The binder covers a largely helical face of a carrier domain-containing protein from an unclassified Pseudomonas. This surface runs from a hydrophobic stretch, past a pair of acidic residues, through a loop and into another helix.

Target sequence: MEAKVVGLIEEAMEADEGTLTVDQALDWDSIALVTFMAMADEHLNKTLSASRLNKCVTVRDVITLVSE

Starting antibody Fv: VH: EVQLQQSGAELVRPGASVKLSCTASGFTITDYAIHWVKQRPEQGLEWIGRISAKRGNIRYAPKFQDKATITADTSSNTAYLQLSSLTSEDTAVYYCTRSPITNPFLLDYWGQGTTLTVSS VL: DIQMTQTTSSLSASLGDRVTISCRASQDLLNLVNWYQQKPDGTVKLLIYYTNKLQSGVPSRFSGSGSGTDYSLTISNLEQEDIATYFCQQGVEEPPTFGGGTKVEIK

In silico complex, binder last:
Amino acid sequence: MEAKVVGLIEEAMEADEGTLTVDQALDWDSIALVTFMAMADEHLNKTLSASRLNKCVTVRDVITLVSE
Amino acid sequence: EVQLQQSGAELVRPGASVKLSCTASGFTITDYAIHWVKQRPEQGLEWIGRISAKRGNIRYAPKFQDKATITADTSSNTAYLQLSSLTSEDTAVYYCTRSPITNPFLLDYWGQGTTLTVSS
Amino acid sequence: DIQMTQTTSSLSASLGDRVTISCRASQDLLNLVNWYQQKPDGTVKLLIYYTNKLQSGVPSRFSGSGSGTDYSLTISNLEQEDIATYFCQQGVEEPPTFGGGTKVEIK
Repeated sequence: MEAKVVGLIEEAMEADEGTLTVDQALDWDSIALVTFMAMADEHLNKTLSASRLNKCVTVRDVITLVSE
Repeated sequence: EVQLQQSGAELVRPGASVKLSCTASGFTITDYAIHWVKQRPEQGLEWIGRISAKRGNIRYAPKFQDKATITADTSSNTAYLQLSSLTSEDTAVYYCTRSPITNPFLLDYWGQGTTLTVSS
Repeated sequence: DIQMTQTTSSLSASLGDRVTISCRASQDLLNLVNWYQQKPDGTVKLLIYYTNKLQSGVPSRFSGSGSGTDYSLTISNLEQEDIATYFCQQGVEEPPTFGGGTKVEIK
């Protein structure tokens, strides 16, 4: 679960595999947010919003949001 | 050239069902999501729902969940919108449109629209 | 749902005019705003995405701007072919919602 979500965040940010840690601050723009939202819908069957993702500060926050 | 070709105008009676089609050319529908949008005269556009044909994920706006059924046939590169229990409120132009997998809210190419008239 | 408001339902302008169409949202859109053109024959095309990015094939006289809850589409030099209705749309959450449209006519 965590590793899968981290991998999708890395792909949405166009970051190299394995470069993000759970406590790392997210530095992503609206395009990356929308890309991750689309990936969550496709790969996790989870409907998110860009507004809620924008409130996430760290990778861990995104993992928590996806797990709700 | 990317095109979405929609089926022709429909005149139907209240209580019936109708199935509208949207055939893609210039791209494969499994690489995109296909959306349906309703437009009534003097009104804006209303999103009905979408299908991601690759995985078969289907989403509906709440107001259309009991009205609309979206399907796709990947072998014919065609998406469908079925509307049930038709009333005068269903009289509208219906568009199909697509979005890239990376952004489900970016409706980059649109069909020509299909006029549905529900008349007693 | 996010409410999208285009308070001007129609406007008339002369050829060559600079035309600005406004769109207001019920919440911050994070610049995730798209603009569509609907010609009189019903043809719909994407013009602008992510507030200010031009779709391929769209003339450079079209531009978009805005932030937060307030966005606009500008036509810098109105041409006859720009007679159409213009819709804004939020790309923040499902369901994607549209403004009511602004019809542009040549006077």

Heavy-chain residues are prefixed H: and light-chain residues L:, while target residues have no prefix. Numbering is sequential along each chain. All structures and binding effects here are computed, and none has been measured.

The starting design is the first lead. Its CDR-H3 lies against Val34, Met37 and Ala38, CDR-H2 faces Asp41 and Glu42, and the light chain reaches Ser30, Ile31 and the region around Ala50.

I need a binder at least as good as the current lead. Does the variant with H:Arg50Lys, L:Leu32Val and L:Tyr50Arg clear that bar?

Prediction: No, it falls far short. In the lead, H:Arg50 forms a salt bridge with Asp41, L:Leu32 rests against Ser30 and Val34, and L:Tyr50 against Ile31. The variant cannot be placed reliably on the target, so the responsible substitution is unclear.

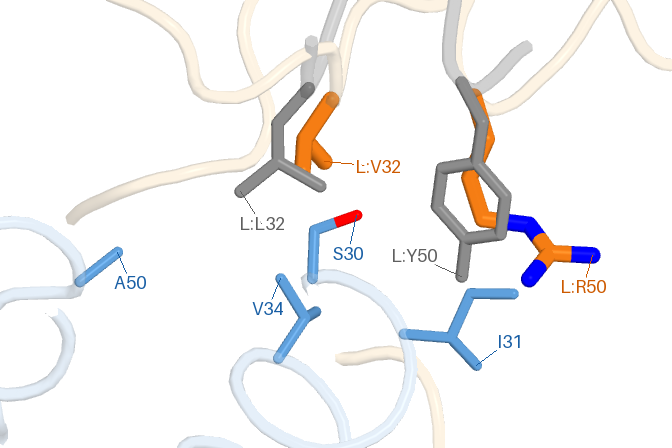
L:Leu32Val and L:Tyr50Arg near Ser30, Ile31 and Val34, with old side chains gray, new ones orange and target residues blue. Here and below, any dashes link polar atoms that lie close in one sampled model; the text counts only contacts that most of the models share.

What's the verdict on H:Arg50Met, L:Asp28Gly and L:Leu32Asp?

Prediction: Unfavourable, with much weaker binding. No dependable binding mode emerges. L:Asp28 only grazes Ser51, so likelier causes are losing the positive partner of Asp41 and putting a charge where leucine meets hydrophobic Val34.

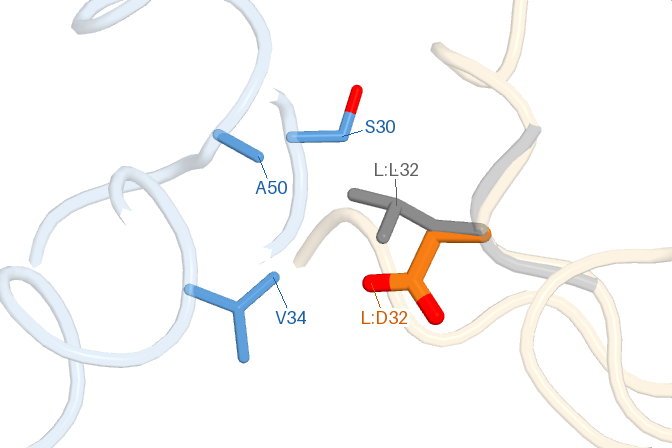
L:Leu32Asp near Ser30 and Val34, with the variant overlaid on the lead's pose.

Is L:Tyr50Lys with L:Gly91Leu an improvement or a regression?

Prediction: A regression. Lysine does not keep tyrosine's contact with Ile31, and leucine, like the glycine it replaces in CDR-L3, only brushes Met37. CDR-H3 also loses packing on Val34 and Met37, suggesting a poorer fit along the hydrophobic stretch.

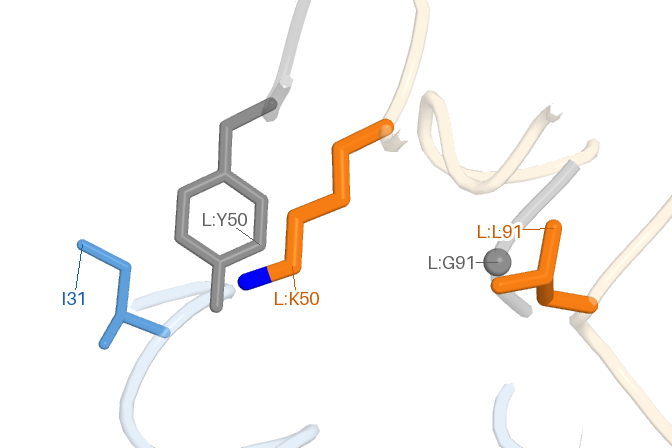
L:Tyr50Lys and L:Gly91Leu, shown with Ile31.

Should I prioritize H:Pro104Phe when choosing which binders to make?

Prediction: Yes, binding rises. This CDR-H3 proline lies against Met37 and Ala38, whereas phenylalanine covers Ala38 and Asp41. H:Arg59 also gains a salt bridge to Asp41 and a hydrogen bond to Asn45. The larger ring plausibly buries more of the helix, and this variant becomes the current lead.

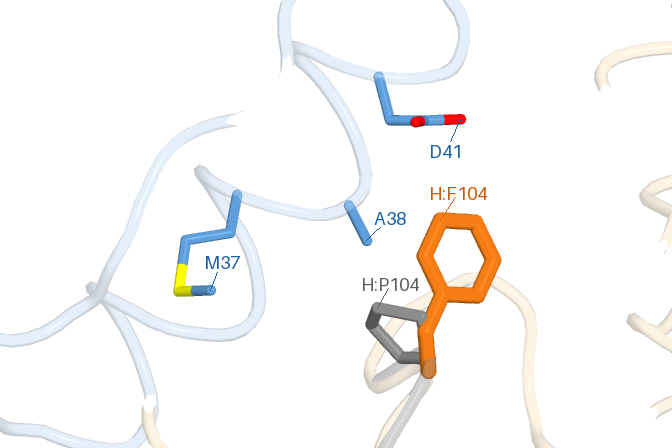
H:Pro104Phe beside Met37, Ala38 and Asp41.

Is H:Asn57His an improvement over the current lead?

Prediction: No, it's on par. In CDR-H2, histidine keeps asparagine's hydrogen bond to the Asp41 backbone but trades the one to its side chain for packing against Glu42. The exchange appears roughly even, and the lead stands.

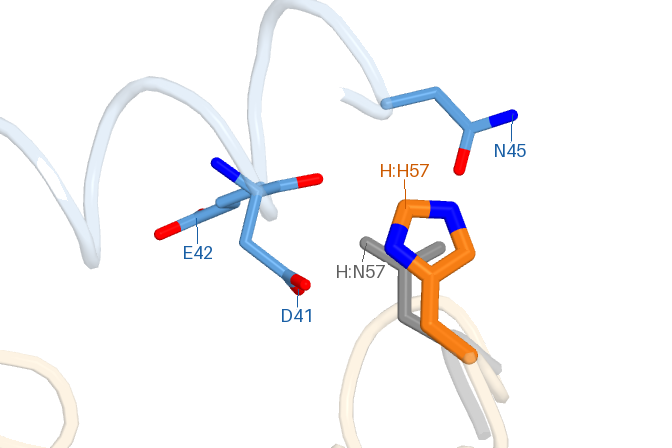
H:Asn57His beside Asp41, Glu42 and Asn45.

Does the variant with H:Arg50Leu, H:Thr102Ser and L:Glu93Tyr at least match the current lead?

Prediction: No, it falls well short. Leucine cannot replace the salt bridge to Asp41, probably the main cost, and H:Phe105 loses its packing on Met37. Serine skims the helix much as threonine does, and the new tyrosine's contacts with Ala50 and Ser51 do not compensate.

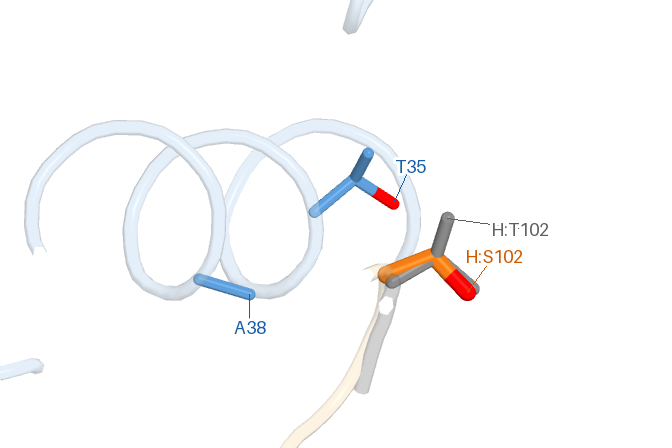
H:Thr102Ser near Thr35 and Ala38.

What's the verdict on H:Arg55Ala with L:Val92Tyr?

Prediction: Favourable: binding improves. Alanine still touches Glu42 and bonds to it through its own backbone. H:Ser52 and H:Lys54 gain hydrogen bonds to Asp41 and Glu42, although H:Arg59 loses its polar contacts. Tyrosine swaps valine's backbone bond with Ala50 for packing against it. Either substitution could be responsible, and both enter the lead.

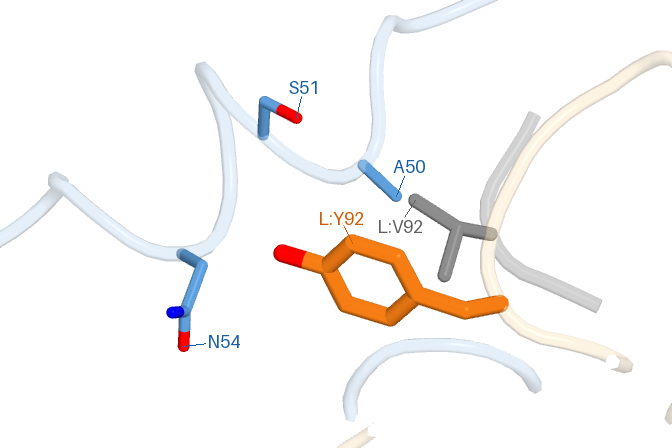
L:Val92Tyr beside Ala50, Ser51 and Asn54.

Is L:Tyr92Val with L:Glu93Thr an improvement or a regression?

Prediction: A regression. Valine recovers its backbone bond with Ala50, but threonine loses glutamate's bonds to the Ala50 and Ser51 backbone. H:Arg59 regains its polar contacts too, so restoring these hydrogen bonds is apparently not enough.

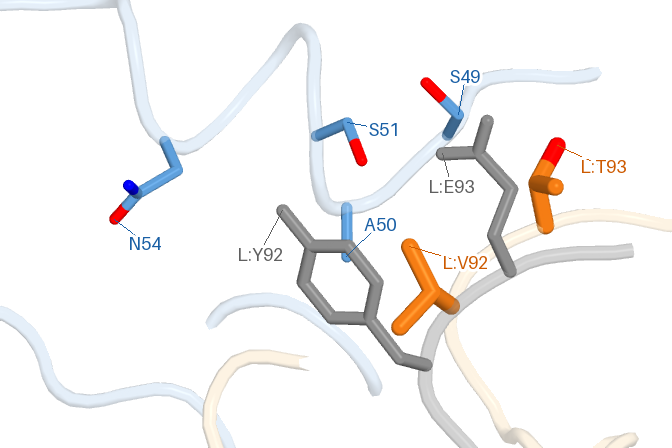
L:Tyr92Val and L:Glu93Thr near Ser49, Ala50 and Ser51.

Should I prioritize L:Leu30Pro?

Prediction: No, binding falls. Proline keeps leucine's packing and backbone bond with Ser30, so the direct contacts do not explain the drop. Nearby L:Leu32 comes away from Val34, perhaps because the rigid proline reshapes CDR-L1.

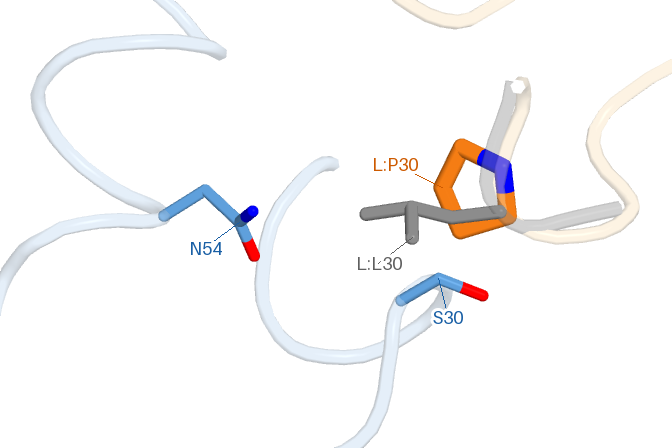
L:Leu30Pro near Ser30 and Asn54.

Is the variant with H:Asn57His, L:Asn31Lys and L:Glu94Leu an improvement over the current lead?

Prediction: Yes, an improvement. Leucine reaches Met37, a suitably hydrophobic partner, where glutamate makes no lasting contact. Histidine shifts from Asp41 toward Glu42 while still bonding to Asn45, and H:Arg59 regains its salt bridge. L:31 stays clear of the target. Histidine alone was neutral in an earlier lead, which tentatively points to leucine. All three are carried forward.

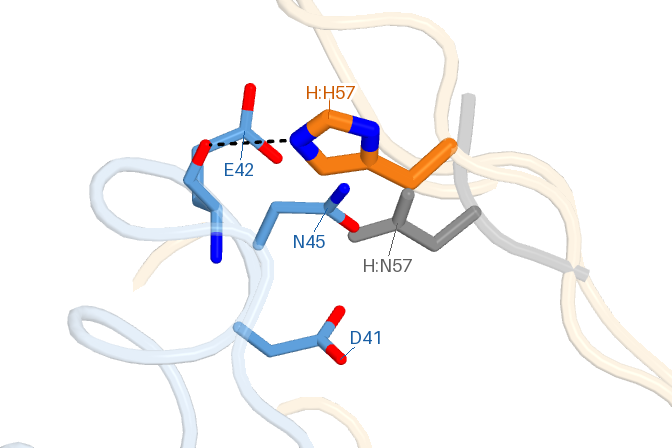
H:Asn57His beside Asp41, Glu42 and Asn45.

I need to match the current lead or beat it. Does L:Leu32Val clear that bar?

Prediction: No, it falls short. The shorter valine still meets Val34 but no longer reaches Ser30, suggesting that leucine's length matters. Across the interface, H:Ala53, H:Lys54 and H:Ala55 lose their backbone bonds to Glu42.

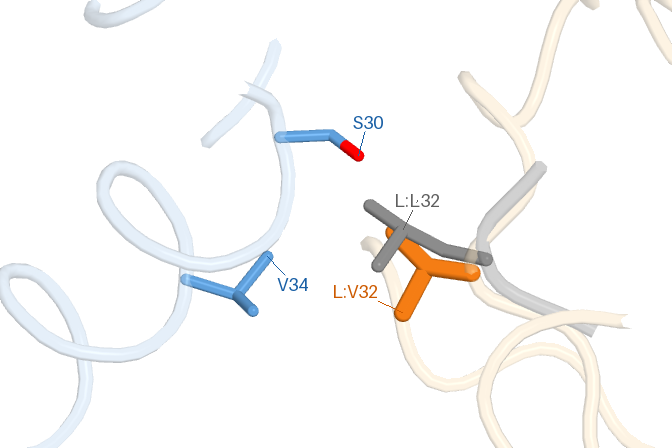
L:Leu32Val beside Ser30 and Val34.

What's the verdict on H:Ala53Tyr, H:Lys54Arg and L:Gly91Asn?

Prediction: Unfavourable, with far weaker binding. Both heavy-chain positions lose their backbone bonds to Glu42, as does H:Ala55, while asparagine only grazes Val34, as glycine does. Added bulk may displace CDR-H2 or crowd CDR-L3, but these effects cannot be separated.

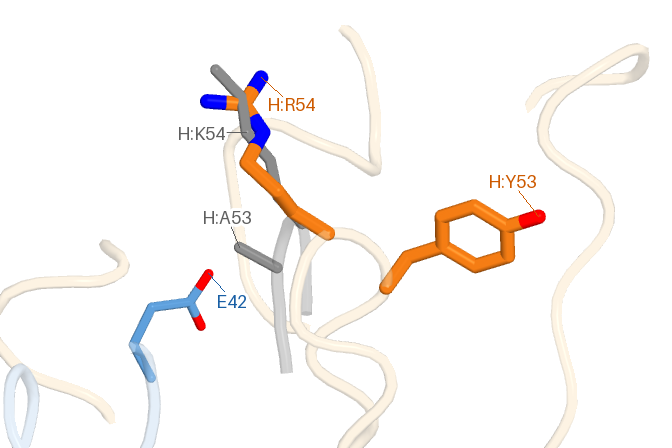
H:Ala53Tyr and H:Lys54Arg near Glu42.

Is the combination of H:Ala55Gly, H:Phe105Met and L:Glu93Asp an improvement or a regression?

Prediction: A regression. Glycine keeps the backbone bond to Glu42 but loses the packing, and the shorter aspartate no longer reaches Ser49. Methionine scarcely meets Met37, which phenylalanine covers, and L:Leu94 also loses that contact. Exposing Met37 is a plausible cause.

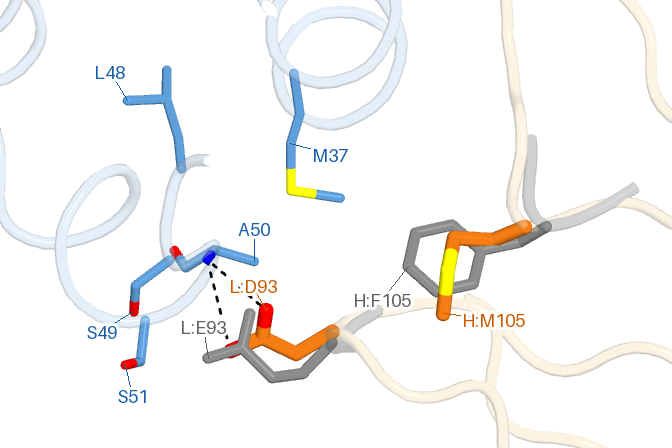
H:Phe105Met and L:Glu93Asp near Met37, Ser49 and Ala50.

Should I prioritize L:Leu94Asp?

Prediction: No, deprioritize it; binding falls. Aspartate gives up leucine's packing on Met37 and only brushes Thr47. This single substitution supports the idea that a hydrophobic side chain suits the position better than an acid.

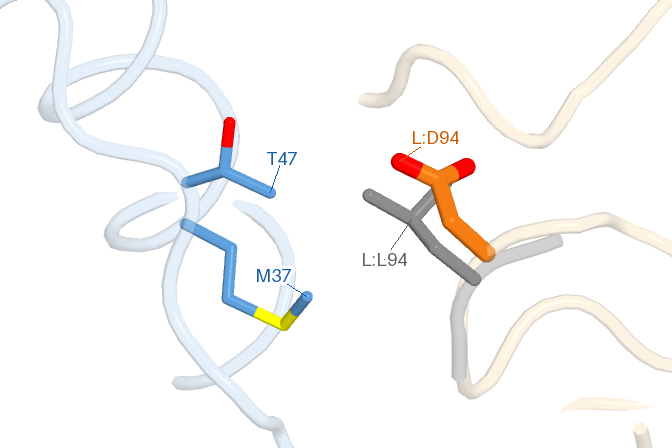
L:Leu94Asp near Met37 and Thr47.

Is L:Glu93Thr an improvement over the current lead?

Prediction: No, it performs about the same, and the lead stands. Threonine keeps the packing on Ala50 but drops the hydrogen bonds to it and Ser49, so these seem dispensable. That suggests L:Tyr92Val caused the earlier paired loss. The backbone bonds from H:53–55 to Glu42 also disappear, so their loss alone probably does not explain other setbacks.

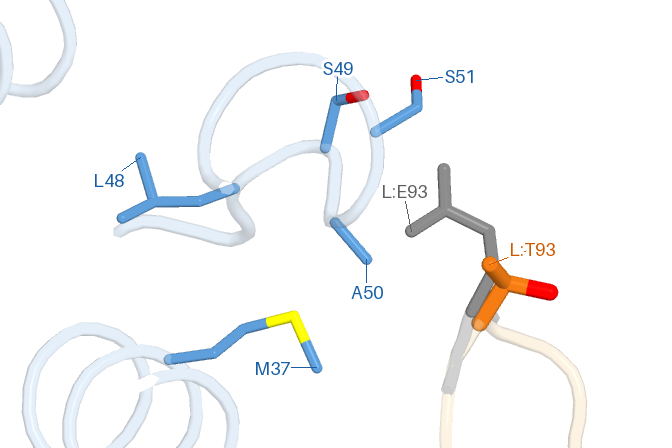
L:Glu93Thr beside Ser49, Ala50 and Ser51.

Is the variant with H:Asn103Asp, H:Phe104Ser and L:Leu32Gln at least as good as the current lead?

Prediction: No, it falls far short. No reliable placement is found. Serine removes the ring that spans Met37, Ala38 and Asp41, while glutamine and aspartate bring polarity and charge near Val34. Together they probably leave the hydrophobic stretch poorly matched.

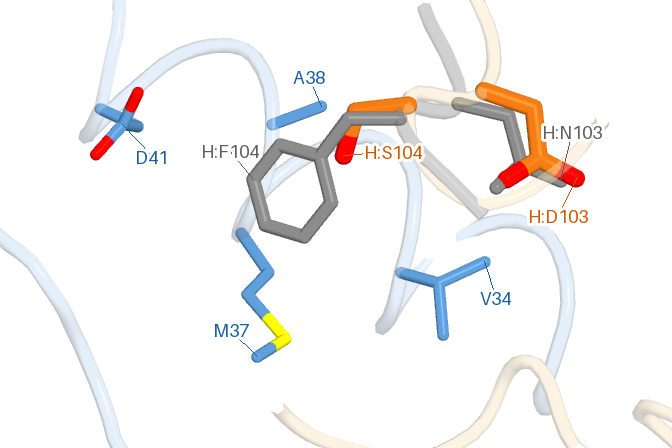
H:Asn103Asp and H:Phe104Ser near Val34, Met37, Ala38 and Asp41, with the variant overlaid on the lead's pose.

What's the verdict on H:Arg50Asp, L:Tyr50Leu and L:Gly91Leu?

Prediction: Strongly unfavourable for binding. The complex again has no trustworthy arrangement. Aspartate would put a repelling charge opposite Asp41, L:Leu50 lacks the hydroxyl with which tyrosine can bond to Ser30, and L:Leu91 adds bulk near Val34. Any of these could contribute.

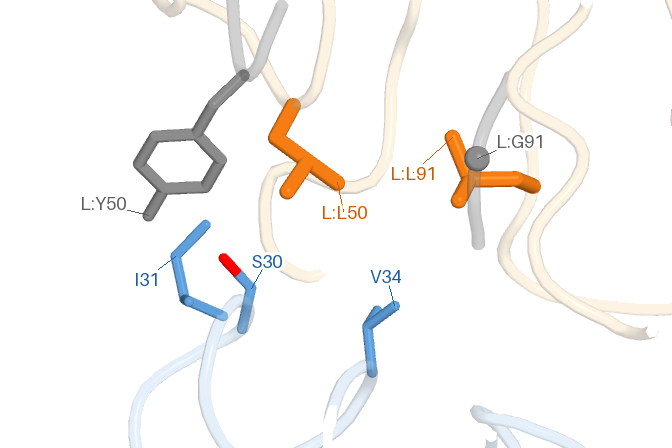
L:Tyr50Leu and L:Gly91Leu near Ser30, Ile31 and Val34.

Is H:Phe104Pro with L:Tyr92Val an improvement or a regression?

Prediction: A large regression. Both substitutions restore starting residues. Proline touches only Ala38, giving up Met37 and Asp41, and valine's recovered backbone bond with Ala50 does not compensate. This fits the earlier signs that aromatic rings suit both positions.

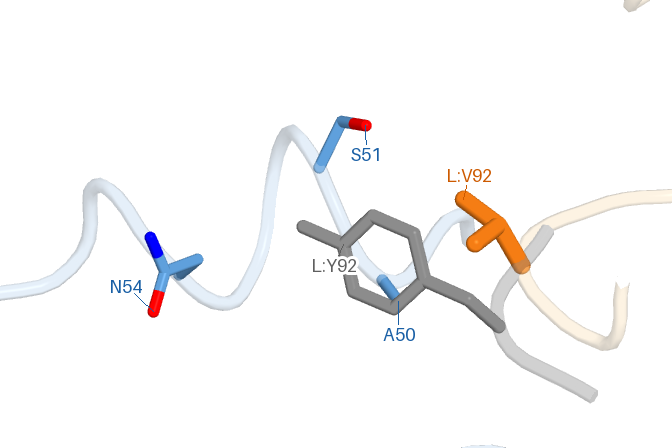
L:Tyr92Val beside Ala50, Ser51 and Asn54.

The best design overall carries H:Arg55Ala, H:Asn57His, H:Pro104Phe, L:Asn31Lys, L:Val92Tyr and L:Glu94Leu. It is predicted to bind far better than the starting design, with a confidently modelled interface.

Final sequence: VH: EVQLQQSGAELVRPGASVKLSCTASGFTITDYAIHWVKQRPEQGLEWIGRISAKAGHIRYAPKFQDKATITADTSSNTAYLQLSSLTSEDTAVYYCTRSPITNFFLLDYWGQGTTLTVSS VL: DIQMTQTTSSLSASLGDRVTISCRASQDLLKLVNWYQQKPDGTVKLLIYYTNKLQSGVPSRFSGSGSGTDYSLTISNLEQEDIATYFCQQGYELPPTFGGGTKVEIK

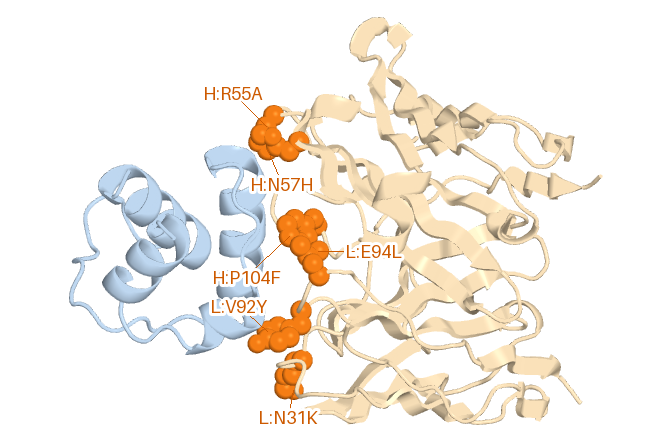
The final complex, with the target pale blue, the binder pale orange and side chains that differ from the start as orange spheres.

What does this target want from a binder?

The predictions favor broad hydrophobic cover over Val34, Met37 and Ala38. Single substitutions support phenylalanine at H:104 and leucine at L:32 and L:94. Evidence from combined changes also favors phenylalanine at H:105, and tyrosine at L:50 against Ile31 and at L:92 against Ala50.

At the acidic pair, they favor arginine at H:50 opposite Asp41, with H:Arg59 alongside and small residues at H:53 and H:55 near Glu42. Every variant lacking H:Arg50 has much weaker predicted binding, though each carries other substitutions too. H:57 tolerates asparagine or histidine, and L:93 glutamate or threonine.

The predictions argue against shortened or polar side chains over the hydrophobic stretch, an acid at L:94, proline at L:30 and, less certainly, anything larger than glycine at L:91.